The starting design is a 63-residue minibinder that lays its fourth strand alongside a strand of its target, a macroglobulin domain-containing protein from Chloroflexota.

Target sequence: MDIFFTNPNDIPLPPNEVKIRALRAEPYPDKKRIRIYLEVTPFQKRPFGELVISDEDGIQVAIANIIEPMSNRIEVVLHIRKENPVGKYTLKATISFADEMEEGQRNAEKIVRPEFYTVDTMETSFEIVE

Starting sequence: DKYELLFRYFDKKSGILIEIKKAGPDVYEVSIDNGKIQQVFVVNKKLAKILIEAIIKLIKELQ

Predicted structure:
């Protein structure tokens, strides 16, 4: 048995207290790939995350949906498929939780989707240069 | 950079690229890409296992 919380910043928080600690986007030299780092506060319940990259015109060009991660530190690489990728971009992260719901019942013919609520958002910008 | 490619399919007619990668011990990425936008689902091992088991079951049924 290892891993105990000895630092106040490592104490898992309830959904309504979870916050985004860091959001960074770093373009690769190939001008196609973007390395994204997302860090949230430790959590008692695993969240849902959304990462959206939009170009200068507000057009979404890449999306990641992060489903109940085990780690509070997440890396994702997204690809920009624009013909000319040079320019400024906005990365928006959204952290949300599902309303309390039970596991699917024995009769699974009816699909009931949970309601989600957002607890934090963060934006950052980056640029792909020549 | 420490990605292990598990599955890749490119549909020539539609231009859709589907990839599944292992990005870590409990991190899997399912990517669908139409040449204009990439959408990625980052899932844990539990959900990835469910997807894999469903695919295997379908393959057996089709044979």
């Amino acid at each position: 048995m290892d891993i105990f919380f000895t630092n106040p910043n490592d104490i898992p928080l309830p959904p309504n207290e979870v916050k985004i600690r860091a959001l960074r986007a770093e373009p690769y030299p190939d001008k196609k790939r973007i390395r994204i780092y997302l860090e949230v506060t430790p959590f008692q319940k695993r969240p849902f995350g959304e990462l959206v990259i939009s170009d200068e015109d507000g057009i979404q060009v890449a999306i990641a949906n992060i489903i109940e991660p085990m780690s509070n530190r997440i890396e994702v690489v997204l690809h920009i498929r624009k013909e000319n990728p040079v320019g400024k971009y906005t990365l928006k992260a959204t952290i949300s939780f599902a309303d309390e719901m039970e596991e699917g019942q024995r009769n699974a013919e009816k699909i009931v989707r949970p309601e989600f609520y957002t607890v934090d958002t963060m934006e950052t910008s980056f640029e792909i240069v020549e | 950079d420490k990605y292990e490619l598990l599955f890749r399919y490119f549909d020539k007619k539609s231009g859709i690229l589907i990839e599944i990668k292992k990005a870590g011990p409990d991190v899997y990425e399912v990517s669908i890409d139409n040449g204009k936008i990439q959408q990625v689902f980052v899932v844990n091992k539990k959900l990835a296992k469910i997807l894999i088991e469903a695919i295997i079951k379908l393959i057996k049924e089709l044979q």

Binder residues Q38, V40 and V42 form backbone hydrogen bonds along target I63, N65 and I67. At one end of this pairing, binder D33 makes a salt bridge with target R81; at the other, binder V43 and L47 cover target I67. All structures and outcomes here are computed from models of the interface, not measured. Throughout, changed positions belong to the binder, and the residues they contact belong to the target.

## Round 1

The changes are Y to K at position 3, I to L at 37, Q to V at 38 and L to F at 47. Y3 contacts V77, I37 lies against Q60, V61 and I63, Q38 hydrogen-bonds to I63 and H79, and L47 meets I67. The variant is inferior by the score and is dropped. It cannot be placed reliably on the target, so contacts cannot explain the loss.

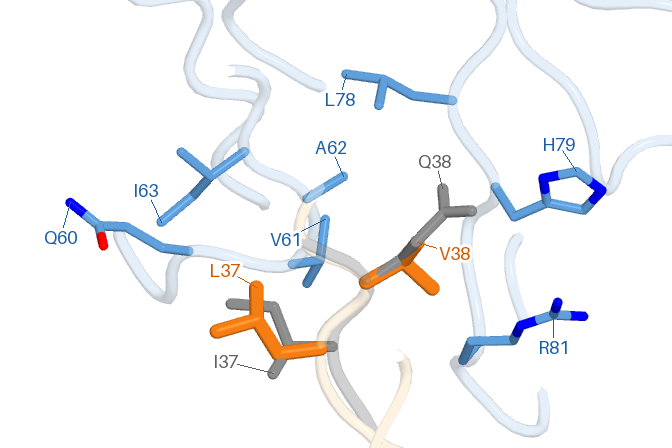
Q to V at 38 and I to L at 37 near target V61, I63 and H79, with old side chains gray, new ones orange and target residues blue. Dashes in these pictures mark polar contacts in a single prediction; the text counts only contacts that most of the models share.

## Round 2

I to F at loop position 37 accompanies Q to R at strand position 39, where glutamine rests on I63. The pair is expected to help and becomes the running best. F37 adds A62 to its predecessor's contacts, R39 keeps I63 and hydrogen-bonds to N65, and binder Q38 gains a backbone bond to V61. Either the broader ring or arginine's longer reach could be responsible.

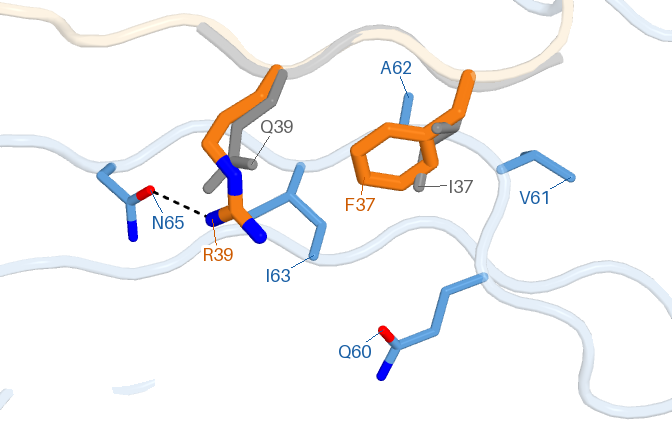
I to F at 37 and Q to R at 39, with target Q60 through I63 and N65.

## Round 3

V to A at position 43 shortens a strand residue lying against I67. The design is predicted to bind more tightly, and the change is kept. Alanine only grazes I67, and Q38's bond to V61 disappears, so the contacts offer no clear explanation.

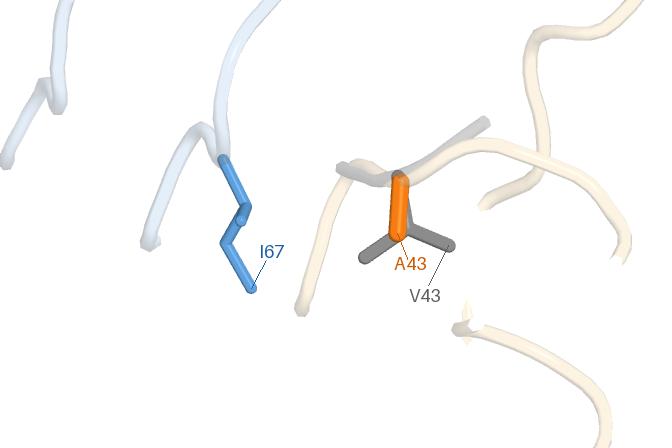
V to A at 43 beside target I67.

## Round 4

This round combines D to G at position 1, F to L at 37, R to Q at 39 and A to V at 43. In the running best, D1 forms a salt bridge with R35, F37 spans Q60 through I63, R39 engages I63 and N65, and A43 brushes I67. The set is expected to hurt greatly and is discarded. The salt bridge, the Q60 contact and position 39's bond to N65 all vanish, though no single change can be blamed.

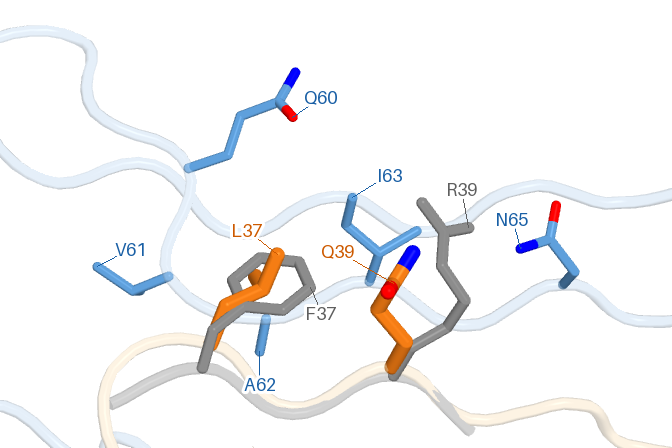
F to L at 37 and R to Q at 39, with target Q60 through I63 and N65.

## Round 5

Y to W at position 3 alters a loop contact with V77, while R to L at 39 replaces the partner of I63 and N65. Predicted binding is weaker, and neither is kept. W3 finds no stable contact. L39 still meets I63, but its side chain cannot hydrogen-bond to N65. Either loss may matter.

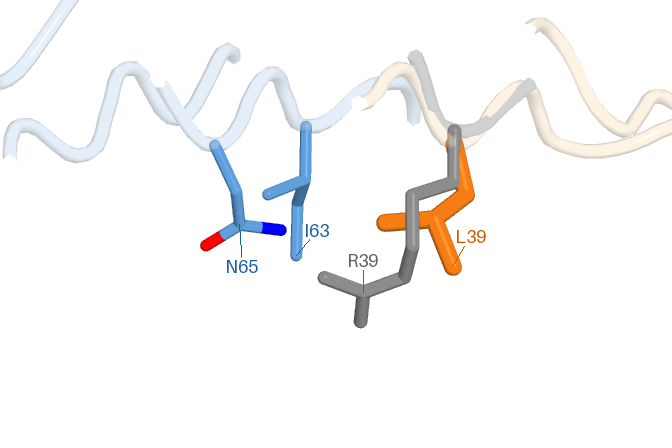
R to L at 39 beside target I63 and N65.

## Round 6

D to P at position 1 replaces the partner of target R35. It comes with I to L at strand position 20 and, in the helix, L to I at 51 and L to A at 58, all sites without steady target contact. The result is superior by the score, and all four carry forward. The salt bridge is gone and I51 only skims I67, so the gain may arise within the binder's own fold.

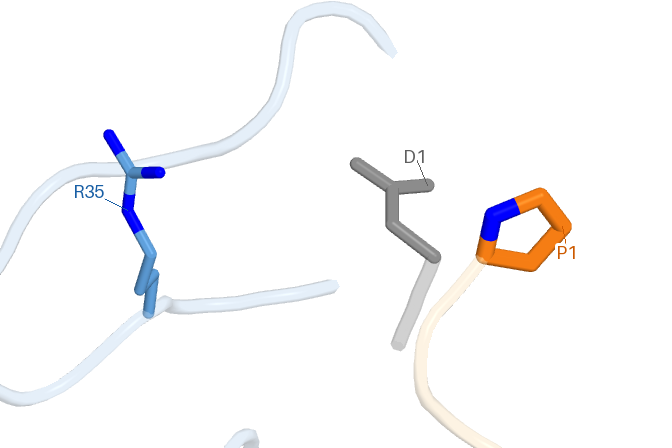
D to P at 1 near target R35.

## Round 7

E to D at position 29 shortens a strand residue lightly touching E75 and V76, and R to H at 39 alters the contact with I63 and N65. The pair is expected to hurt and is set aside. D29 brushes only V76, while H39 retains both of arginine's interactions. An N65 bond alone apparently does not secure a good result.

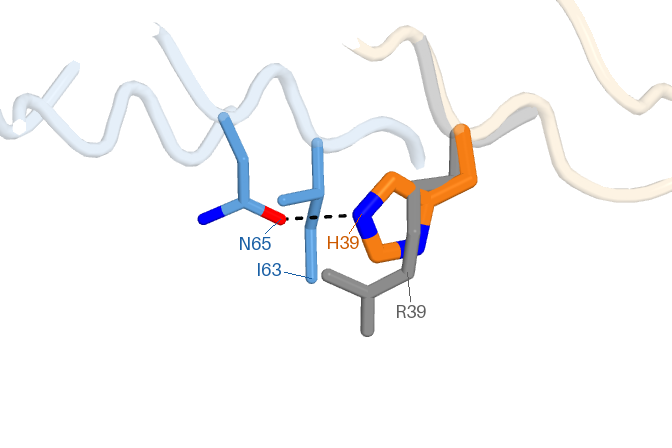
R to H at 39 beside target I63 and N65.

## Round 8

K to E at position 36 reverses a loop charge at the fringe of V61 and R81. Predicted binding is about the same, and the running best keeps lysine. Glutamate remains just as peripheral, probably too loosely placed to benefit from R81's positive charge.

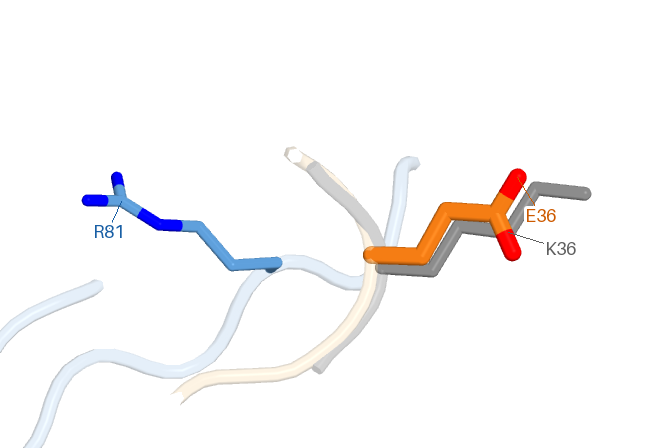
K to E at 36 near target R81.

## Round 9

V to I at position 40 and V to P at 42 alter paired strand residues whose side chains meet L78 and I66, respectively. The variant is far inferior by the score and is dropped. No dependable pose emerges. Proline lacks the amide hydrogen used in strand pairing, a plausible cause, although isoleucine may contribute.

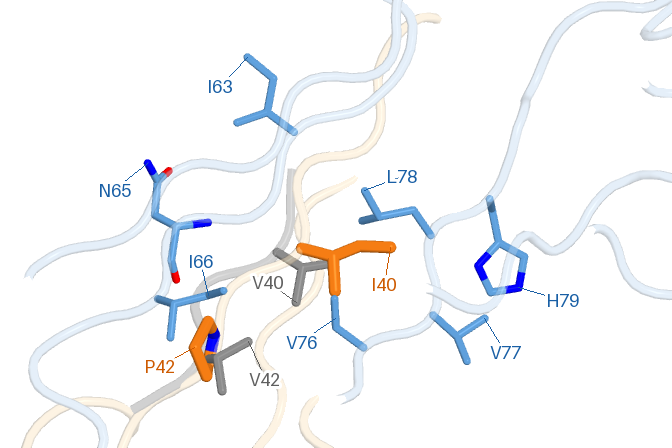
V to I at 40 and V to P at 42, laid onto the earlier pose, near target N65, I66 and L78.

## Round 10

The changes are F to W at position 37, Q to K at 38, V to I at 40 and F to G at 41. The old side chains contact Q60 through I63, H79, L78 and N65, respectively. Binding is predicted to be much weaker, and none is retained. The model gives no trustworthy placement; crowding, or a strand loosened by glycine, can only be suspected.

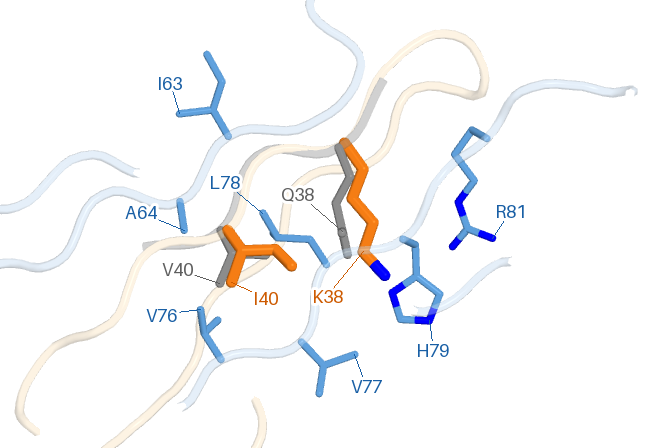
Q to K at 38 and V to I at 40, laid onto the earlier pose, near target I63, L78 and H79.

## Round 11

V to N at position 40 makes the residue against L78 polar. This alone is expected to hurt greatly, so valine stays. The backbone bonds to I63 and N65 survive, but asparagine meets A64 instead of L78. The site probably needs a nonpolar side chain, since burying an amide without partners is costly.

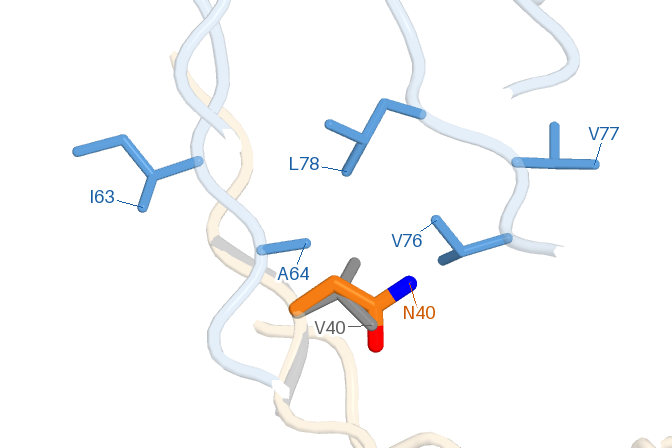
V to N at 40 among target I63, A64 and L78.

## Round 12

G to Y at position 35 enlarges a loop residue just within reach of R81. The design is far inferior by the score and is discarded. Y35 still only grazes R81, but the binder shifts: F37 leaves Q60, V61 and A62, and R39's backbone now pairs with I63 and N65. Glycine's small size or flexibility may allow the original strand alignment.

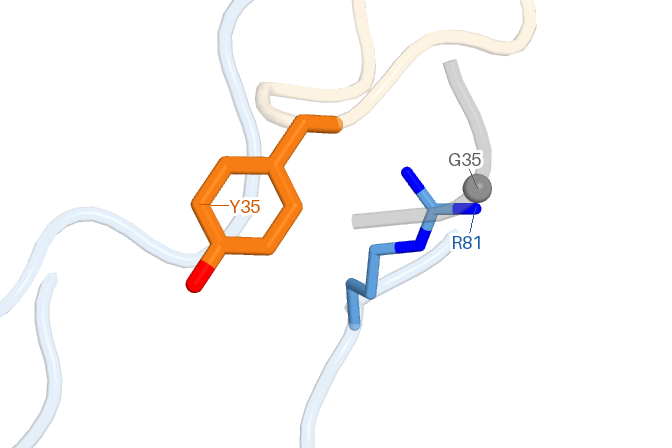
G to Y at 35 near target R81, with the old binder laid onto the new pose.

## Round 13

L to T at position 47 changes a helix residue resting on I67. The variant is predicted to bind more tightly and becomes the running best. Threonine keeps that contact, while binder P1 gains packing with E75 and Y3 hydrogen-bonds to V77's backbone. A smaller side chain may let the whole binder settle better.

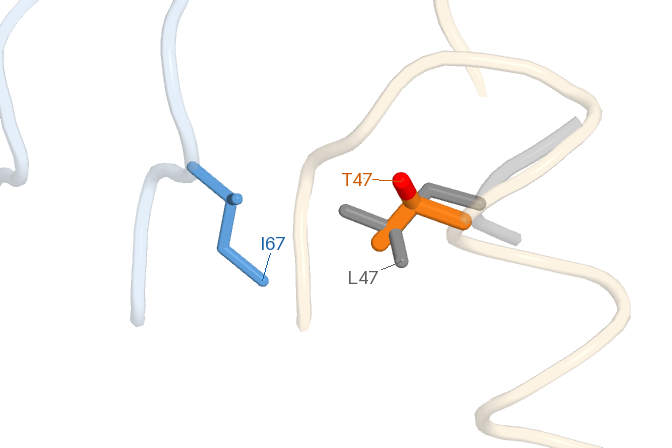
L to T at 47 beside target I67.

## Round 14

R to K at position 39 and F to M at 41 replace strand residues that both contact N65. Together they are expected to hurt, and neither carries forward. K39 bonds to N65 but loses I63, M41 merely brushes N65 and I67, and binder T47 loses I67. Thinner packing is the likely cost.

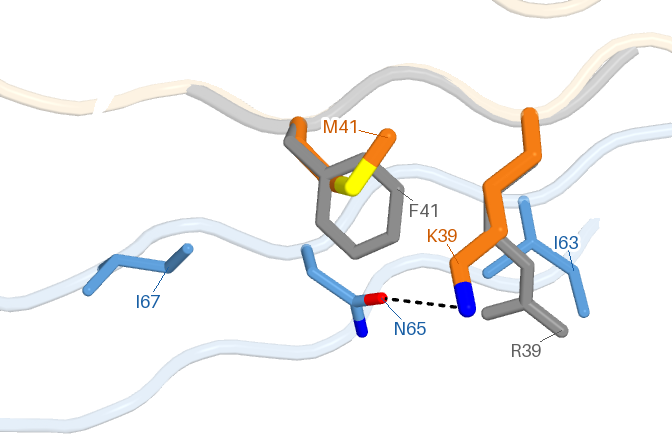
R to K at 39 and F to M at 41, with target I63, N65 and I67.

## Round 15

F to L at position 37 removes the ring spanning Q60 through I63. The designs are comparable by the score, and phenylalanine stays. Leucine covers only V61 and A62, which appears sufficient. This suggests that the other changes mattered more in round 4.

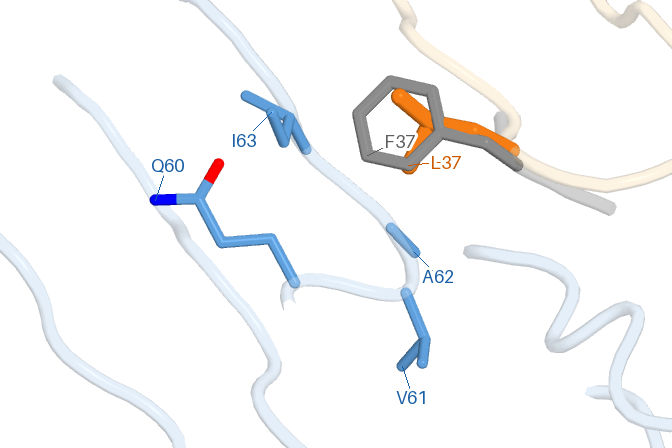
F to L at 37 against target Q60 through I63.

## Round 16

Q to L at position 38 replaces an amide that hydrogen-bonds to H79's side chain and backbone. The variant is predicted to bind more weakly and is dropped. Leucine lies against L78 and H79 and adds a backbone bond to V61, but these apparently do not repay the lost polar interactions.

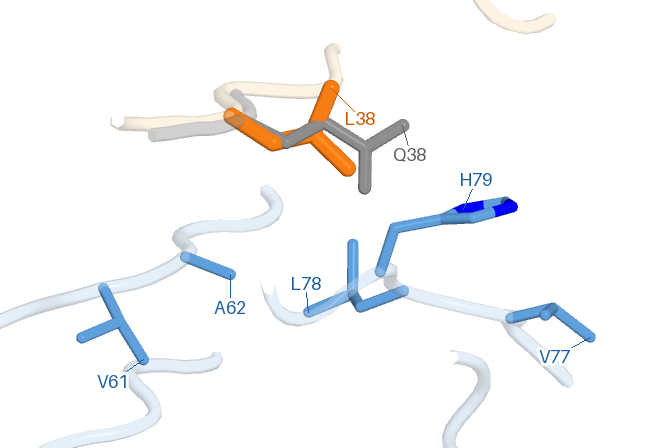
Q to L at 38 near target V61, L78 and H79.

## Round 17

G to Y at position 35 joins V to N at 42, A to V at 43 and I to Y at 51. Beforehand, G35 skims R81, V42 lies on I66, A43 now rests on I67, and I51 grazes it. The set is expected to hurt greatly and is discarded. N42 preserves valine's contacts, and Y35 stays marginal. V43 and Y51 press on I67 while T47 loses it. Crowding there, a polar residue against I66, or the lost glycine could each contribute.

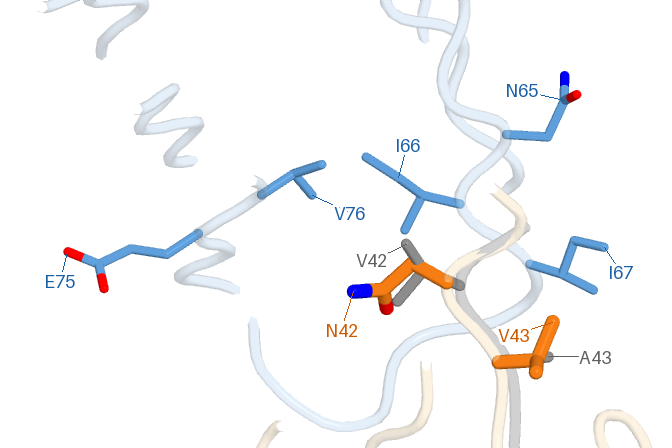
V to N at 42 and A to V at 43, with target N65, I66 and I67.

## The resulting design

The overall best is the design from round 13, far superior to the start by the score and with a confidently predicted interface. It carries P1, L20, F37, R39, A43, T47, I51 and A58.

Final sequence: PKYELLFRYFDKKSGILIELKKAGPDVYEVSIDNGKFQRVFVANKKTAKIIIEAIIKAIKELQ

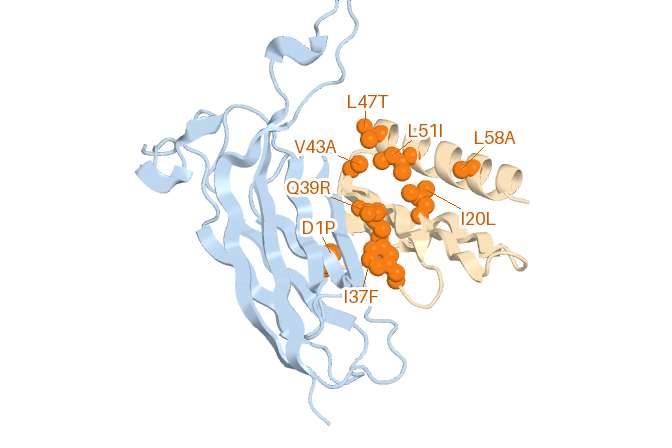
The final complex, with the target pale blue, the binder pale orange and side chains that differ from the start as orange spheres.

The predictions favor a binder strand whose positions 38, 40 and 42 pair with the backbone of target I63, N65 and I67. Single changes support glutamine at 38 for hydrogen bonding to H79, nonpolar valine at 40 against L78, glycine at loop position 35, and small residues at 43 and 47 around I67. Combined changes point less firmly to arginine at 39, spanning I63 and N65, phenylalanine at 41 and valine at 42. Position 37 accepts either phenylalanine or leucine, while the salt bridge from binder D33 to target R81 persists untested. The predictions disfavor asparagine at 40, leucine at 38, a bulky residue at 35 and, probably, proline within the paired strand.